Side-chain substitutions in an antibody against a BrnT family toxin

The surface covered by this antibody Fv lies across several strands of a BrnT family toxin from Hyphomicrobiales and extends onto neighbouring helices and loops. It combines hydrophobic side chains with arginines and other charged residues.

Target sequence: MEFEWDEVKRQQVIKERGVDFLYAAGIFEGAILTRIDDRADYGEVRKIALGMVEGECFVVVFTERGDVIRLITAWKGGRHDRSEYQKSIAHRAEENEGGGGAFS

Starting design: VH: QITLKESGPTLVKPTQTLTLTCTFSGFSLTAGLIEVSWIRQPPGKALEWLASINENGEKRNNPSLKSRLTVTKDTSKNQVVLTMTNMDPVDTATYYCARGTFSFGANYTMDVWGQGTLVTVSS VL: DIQMTQSPSSLSTSVGDRVTITCRASQGINKDLAWYQQKPGKAPKLLIYAASSLESGVASRFSGSGSGTDFTFTISSLQPEDVATYFCQQNHKLPYTFGQGTKLEIK

Predicted structure:
Amino acid sequence: MEFEWDEVKRQQVIKERGVDFLYAAGIFEGAILTRIDDRADYGEVRKIALGMVEGECFVVVFTERGDVIRLITAWKGGRHDRSEYQKSIAHRAEENEGGGGAFS
Amino acid sequence: QITLKESGPTLVKPTQTLTLTCTFSGFSLTAGLIEVSWIRQPPGKALEWLASINENGEKRNNPSLKSRLTVTKDTSKNQVVLTMTNMDPVDTATYYCARGTFSFGANYTMDVWGQGTLVTVSS
Amino acid sequence: DIQMTQSPSSLSTSVGDRVTITCRASQGINKDLAWYQQKPGKAPKLLIYAASSLESGVASRFSGSGSGTDFTFTISSLQPEDVATYFCQQNHKLPYTFGQGTKLEIK
Repeated sequence: MEFEWDEVKRQQVIKERGVDFLYAAGIFEGAILTRIDDRADYGEVRKIALGMVEGECFVVVFTERGDVIRLITAWKGGRHDRSEYQKSIAHRAEENEGGGGAFS
Repeated sequence: QITLKESGPTLVKPTQTLTLTCTFSGFSLTAGLIEVSWIRQPPGKALEWLASINENGEKRNNPSLKSRLTVTKDTSKNQVVLTMTNMDPVDTATYYCARGTFSFGANYTMDVWGQGTLVTVSS
Repeated sequence: DIQMTQSPSSLSTSVGDRVTITCRASQGINKDLAWYQQKPGKAPKLLIYAASSLESGVASRFSGSGSGTDFTFTISSLQPEDVATYFCQQNHKLPYTFGQGTKLEIK
């Protein structure tokens, strides 16, 4: 899995928020929640990912360009984001244990 | 204790430029996942979204107002400024600024509003 | 632009009654809908976001449901302090658009 970003934007986000795109990209190594960001016509499909890196929660806005994930911006997830992630991952695990036998 | 307050002239003449300032406290645009929006409400009528500016400085204007709107921010002063050119009596309304917060579970939602300021456009 | 149509435009009912207000979007907006309360001379107050999520500090008698194009706002038992105008708003696509409002009164 390959990543790209605007390096000027990466440095700006580090300075303003203390979030490094290189570090936040680590959420894609584990379970993530995603949704489409269709609030406007961006000329491409933007998505939003919620995930964890070493116990820290991150929200990442990205787009897919072939096999490359382009990070647009990122920030630390708030308490509500962390709670949403934990609940959704726990719910996913319960469904897989109880529901897996009903299909294939 | 999040607050927003609109300030600026309450009476302008037709063709003049309106400048409104939203001063807020209890949050910062640099914290991320936040935008500030301007919304107006003509007397007895529906709310109309005007413009927004987010933490990245990305600006969005209602296309129905065609380039009459400019929104800027000064994050060091916790201020967002709306400029609206060529005012007309139909632009008479209460003007609000509002904080929009974004989370994974919800798009930007205007969760805190200023008290509003009535702007009258009259000769 | 996405048009938001509310029904009814006004409603007069009694304390303790169940109140239902509907909102229809001109195209699918998933669950990207908020409900606001506005009292005369005051700014709107957010009640419901994401169609059905109750904003913090908002009374549990308020609720919302729906997805796609058809949405419902409910007050389970009307209280005197609920006299207000209620608006839906889509935040699915720009420009953000609001319903025309429903004026709620007590008989």

Binder residues carry H: for the heavy chain or L: for the light chain, and target residues have no prefix. Numbering runs sequentially along each chain and follows no antibody scheme. All structures and outcomes here come from computation, with nothing measured in the laboratory.

1. H:T30S with H:F102Q leaves the ranking essentially unchanged, and the starting design stays. In CDR-H3, glutamine gives up the phenylalanine's packing against R35, R39 and I48, while H:30 remains peripheral. New salt bridges from H:E35 to R39 and from H:E58 to R46 may offset the loss.

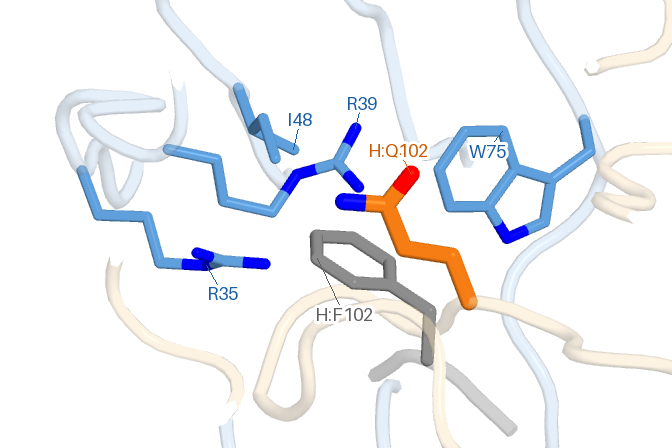
H:F102Q is shown with R35, R39, I48 and W75, with the old side chain gray, the new one orange and target residues blue. These views use one predicted model apiece and draw its polar contacts as dashes; some don't hold up in repeat predictions, and the text doesn't count them.

2. H:E55R weakens predicted binding. The CDR-H2 glutamate forms a salt bridge with R17, so reversing its charge plausibly introduces repulsion. The mutant cannot be placed reliably on the target, which leaves its contacts unknown.

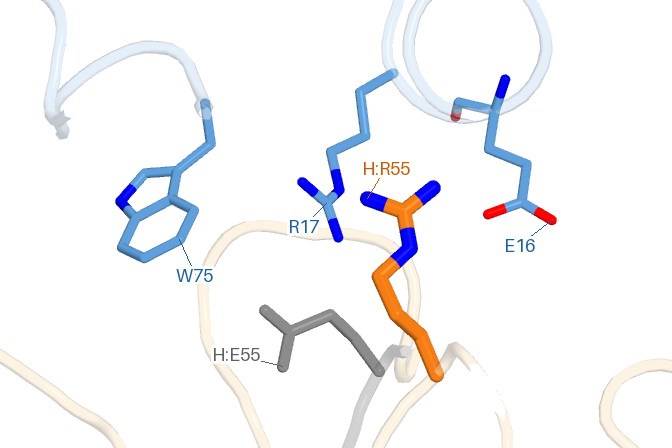
H:E55R is laid onto the earlier design's pose beside E16, R17 and W75.

3. H:L33G with H:N56D comes out far ahead in the prediction and becomes the best design so far. Glycine relinquishes most of the leucine's contact with W75. In CDR-H2, aspartate replaces a hydrogen bond to R17 with salt bridges to both K9 and R17, a natural match for this basic patch. Elsewhere, H:T30 engages E16 and R17, and H:E58 pairs with R46. Neither substitution is tested alone, so the credit cannot be divided.

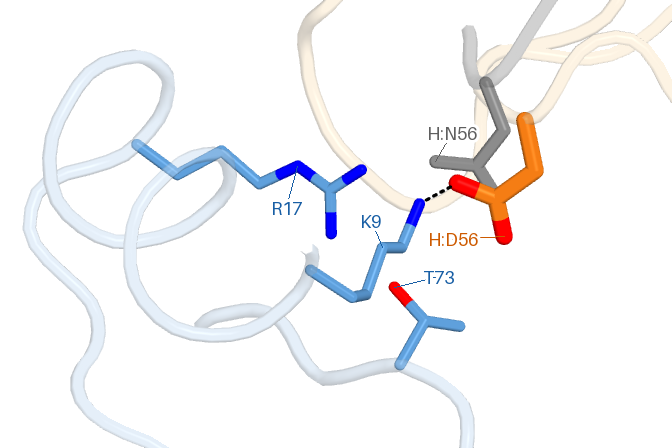
H:N56D is shown with K9, R17 and T73.

4. Predicted affinity decreases sharply with H:D56W and L:Y49E. Tryptophan loses the salt bridges to K9 and R17 and lies against R39 and Y42 instead. Glutamate at framework position L:49 loses the tyrosine's hydrogen bond and packing with H80. The missing charge pairs are a likely cause, though either substitution may contribute.

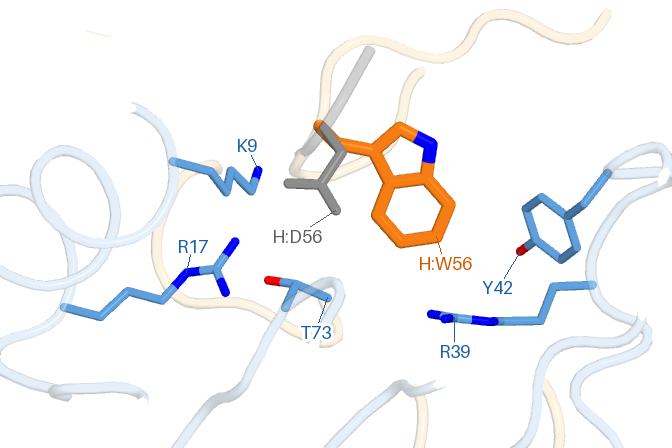
H:D56W appears with K9, R17, R39, Y42 and T73.

5. The mutant combining H:G32I, H:N107R and H:Y108W ranks far worse. H:I32 finds no lasting contact, and H:W108 rests against R39 as the tyrosine does. At H:107, a hydrogen bond to R35 gives way to a positive charge pressed against R35 and R39, which suggests repulsion.

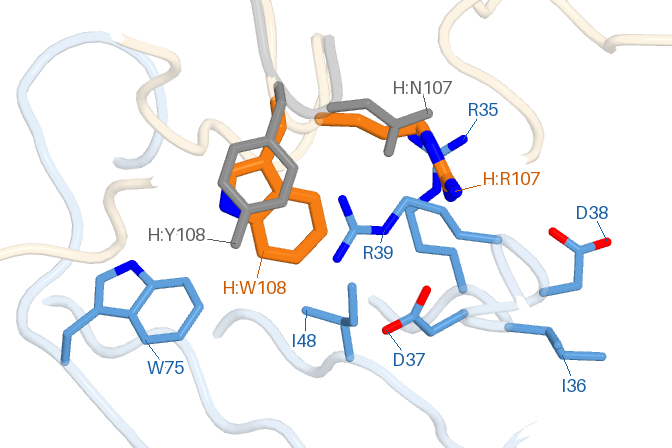
H:N107R and H:Y108W are shown with the stretch from R35 to R39, plus I48 and W75.

6. L:Y49T with L:Y96L comes out about level and is not kept. The hydrogen bond and packing with H80 disappear, as does a slight contact between L:96 and R39. Both tyrosines seem dispensable here, perhaps because other residues gain contacts with R39 and A40.

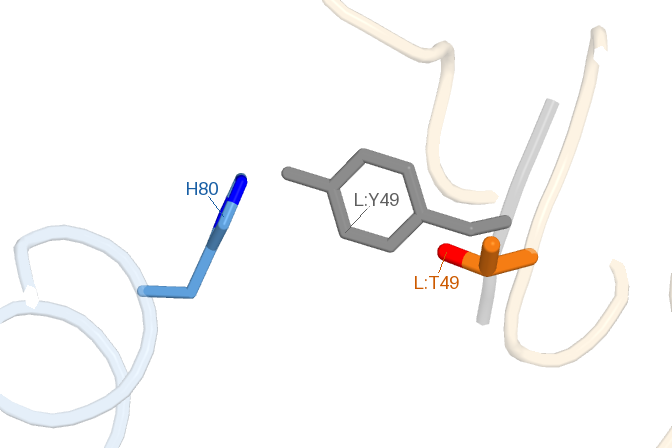
L:Y49T is shown beside H80.

7. H:F104H is predicted to destabilize the complex. This CDR-H3 phenylalanine nestles among target residues L33, T34, R35, I48, A49 and L50, while its backbone hydrogen-bonds to R35 and D81. Histidine only grazes H80 and D81, probably because its polar ring is a poorer match for the largely hydrophobic patch.

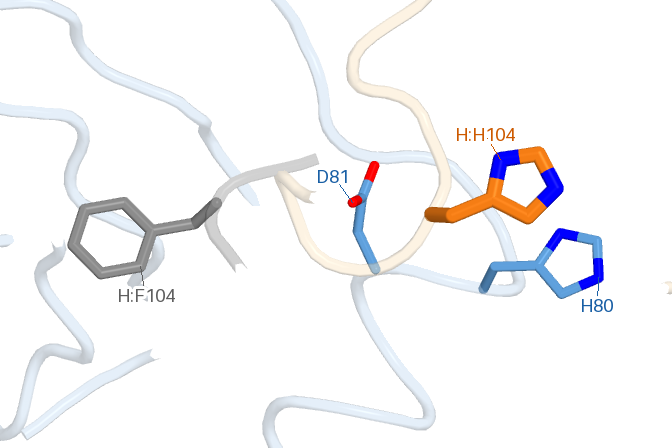
H:F104H appears near H80 and D81, with the old binder laid onto the new pose.

8. L:D32E with L:L94V makes no clear difference to predicted binding, and neither is carried forward. The longer acid preserves the salt bridge to R35. The shorter valine loses most of the packing against R39, apparently at little cost.

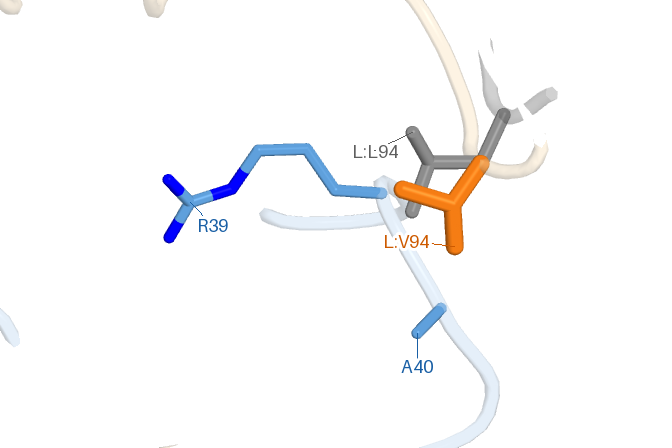
L:L94V is shown with R39 and A40.

9. Together, H:G33V, H:F102V and H:F104K fall far behind in the prediction. They remove the H:102 ring from I48 and W75 and put a charge in place of the hydrophobic H:104 ring. Lost packing is a reasonable guess, but no dependable pose emerges to support it.

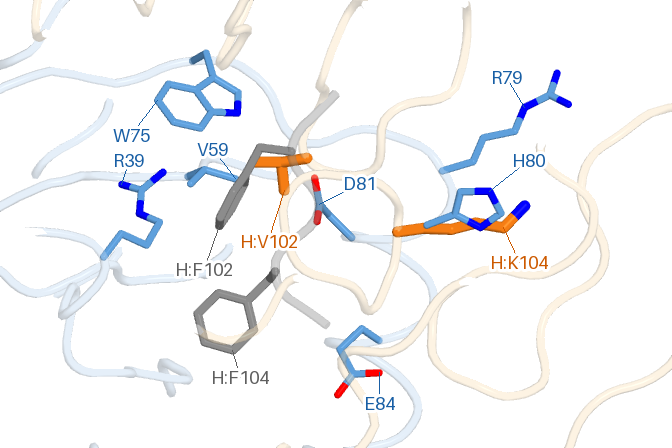
H:F104K and H:F102V are laid onto the earlier design's pose, with target residues including R39, V59, W75 and D81.

10. H:G32W makes predicted binding much weaker. The CDR-H1 glycine only brushes R17 and W75, whereas tryptophan contacts I48, V59 and W75 and hydrogen-bonds to D81. However, H:T30 loses its hold on E16 and R17, and H:F102 leaves W75. The ring seems to win its contacts by displacing more useful ones.

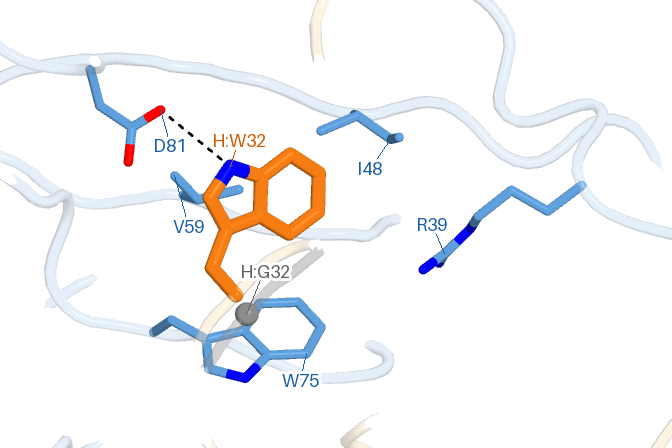
H:G32W appears with R39, I48, V59, W75 and D81, with the old binder laid onto the new pose.

11. H:G32R ranks about the same as the best design so far, so glycine stays. Arginine adds packing against W75, while a salt bridge to R39 appears elsewhere and one to R35 is lost. Size alone therefore does not explain the tryptophan result, and a flexible chain may fit where a rigid ring does not.

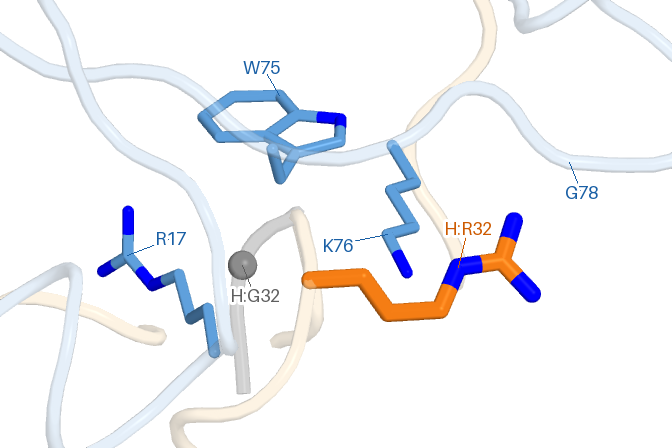
H:G32R is shown with R17, W75, K76 and G78.

12. With H:F104V, predicted affinity decreases. Valine still reaches target residues L33, T34 and L50 and keeps the backbone hydrogen bond to R35. It loses the packing against R35, I48 and A49 and the bond to D81. Taken with the histidine result, this suggests that the site needs bulk as well as hydrophobicity.

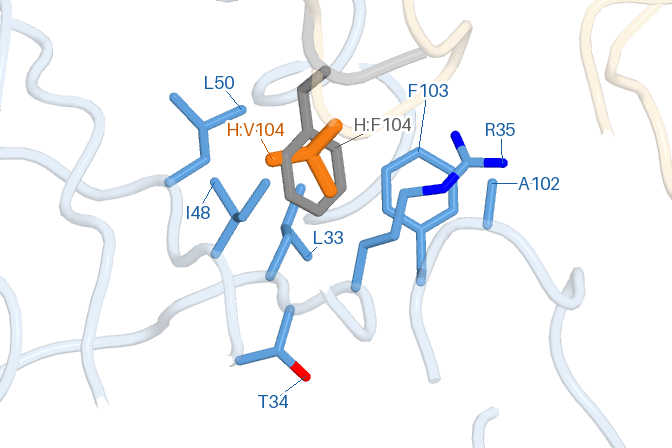
H:F104V is shown with target residues including L33, T34, R35, I48 and L50.

13. H:G32Y with H:G33I is predicted to destabilize the complex severely. Isoleucine adds packing against W75, but tyrosine finds no stable partner, and the backbone hydrogen bond from H:T30 to R17 disappears. Replacing both glycines may prevent CDR-H1 from taking the shape that this bond requires.

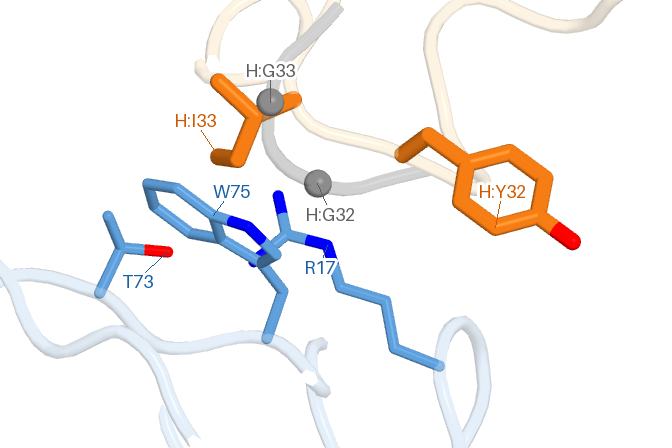
H:G33I and H:G32Y appear with R17, T73 and W75.

14. L:Y49W leaves predicted affinity about where it is and is not retained. Tryptophan keeps the packing against H80 without the tyrosine's hydrogen bond. As with threonine, losing that bond seems to matter little.

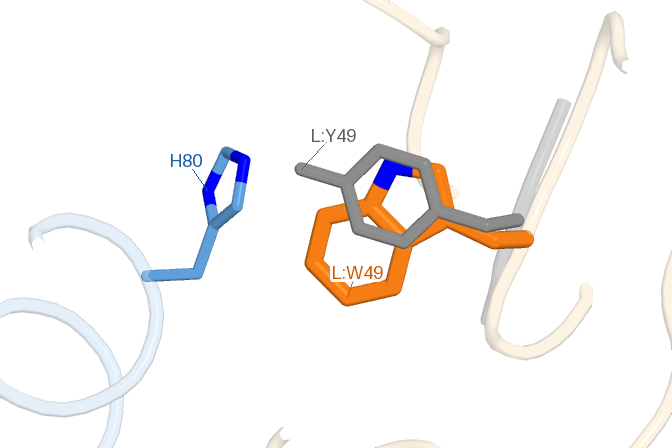
L:Y49W is shown beside H80.

15. H:E55S strengthens predicted binding and joins the best design so far. In this background the glutamate has only glancing contacts with R17 and W75, without its original salt bridge, and serine merely brushes R17. These contacts do not explain the gain, although a small neutral neighbour might help H:D56 settle against K9 and R17.

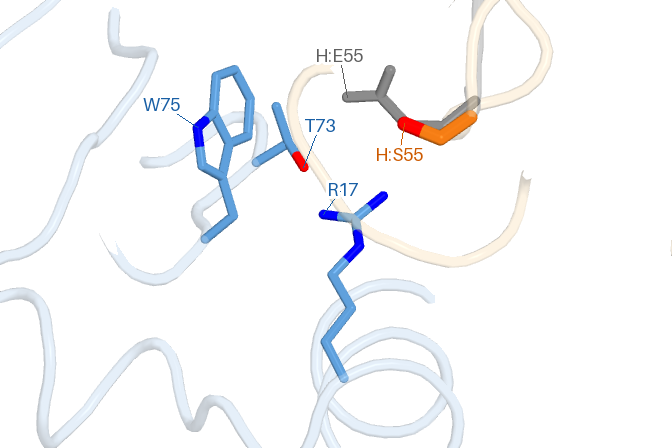
H:E55S is shown with R17, T73 and W75.

16. L:K93S has little effect on the ranking, and lysine stays. The CDR-L3 lysine makes only faint contact with D38 and R39. Serine sits more closely against D38, with no evident benefit.

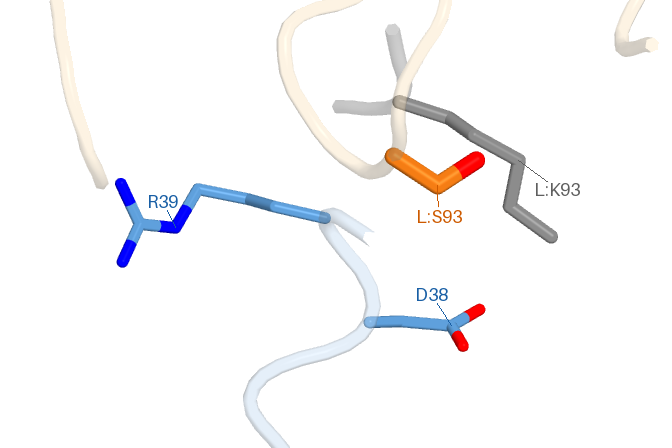
L:K93S appears with D38 and R39.

17. The combination of H:D56G, H:E58D and H:G105D comes out behind in the prediction. Glycine forfeits the salt bridges to K9 and R17 and a hydrogen bond to T73, while H:D58 still pairs with R46. H:D105 gains a hydrogen bond to H80 but brings its negative charge near E84. Both the lost bridges and this repulsion could contribute.

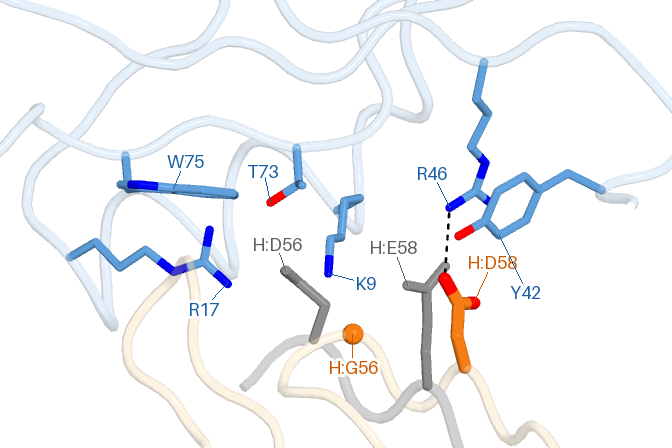
H:D56G and H:E58D are shown with target residues including K9, R17, R46 and T73.

18. Predicted affinity increases with H:R60F, H:F104Y and H:Y108W, and all three are kept. H:F60 covers A40 and Y42 as arginine does, but carries no positive charge toward this arginine-rich region. H:Y104 preserves the aromatic packing and adds hydrogen bonds to the backbone of T34 and R35, while H:W108 stays against R39. Elsewhere, L:K93 gains a salt bridge to D38 and L:D32 loses one to R35. The gain cannot be assigned to any single substitution.

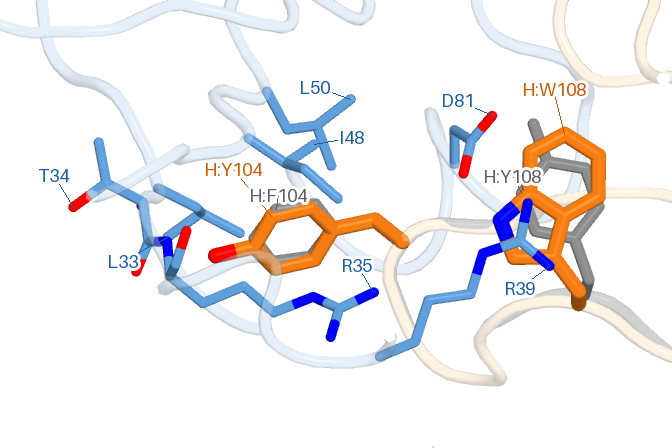
H:F104Y and H:Y108W appear with target residues L33, T34, R35, R39, I48, L50 and D81.

Mutant 18 is the best design overall. It carries H:L33G, H:E55S, H:N56D, H:R60F, H:F104Y and H:Y108W, ranks far better than the start, and has a confidently predicted interface.

Final design: VH: QITLKESGPTLVKPTQTLTLTCTFSGFSLTAGGIEVSWIRQPPGKALEWLASINSDGEKFNNPSLKSRLTVTKDTSKNQVVLTMTNMDPVDTATYYCARGTFSYGANWTMDVWGQGTLVTVSS VL: DIQMTQSPSSLSTSVGDRVTITCRASQGINKDLAWYQQKPGKAPKLLIYAASSLESGVASRFSGSGSGTDFTFTISSLQPEDVATYFCQQNHKLPYTFGQGTKLEIK

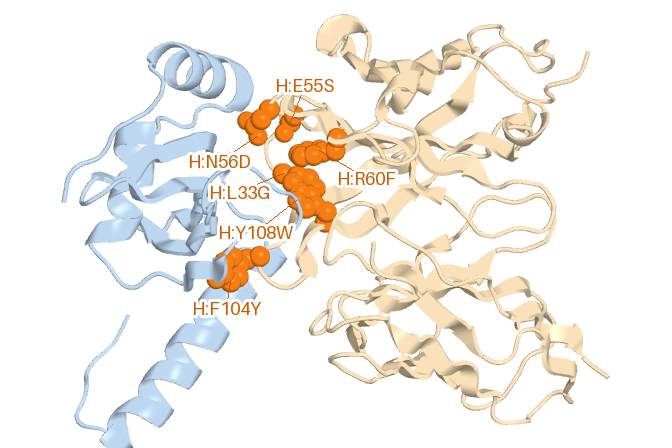
The final complex is shown with the target pale blue, the binder pale orange and the side chains that differ from the start as orange spheres.

Against this target, the predictions favor a heavy chain that brings aromatic rings to the strands and acids to the basic residues around them. H:104 suits phenylalanine or tyrosine against target residues L33, I48 and L50. H:56 suits aspartate beside K9 and R17, with a small neutral serine at H:55. In the final model, H:E35 and H:E58 pair with R39 and R46, H:N107 hydrogen-bonds to R35, and rings at H:60, H:102 and H:108 add packing. The light chain contacts D38 and R39 and appears more tolerant of change.

The predictions disfavor histidine or valine at H:104, arginine at H:55 and tryptophan at H:32. On the less direct evidence of combined substitutions, they also favor keeping glycine at H:33, preserving the acid at H:56 and avoiding positive charge at H:104 and H:107.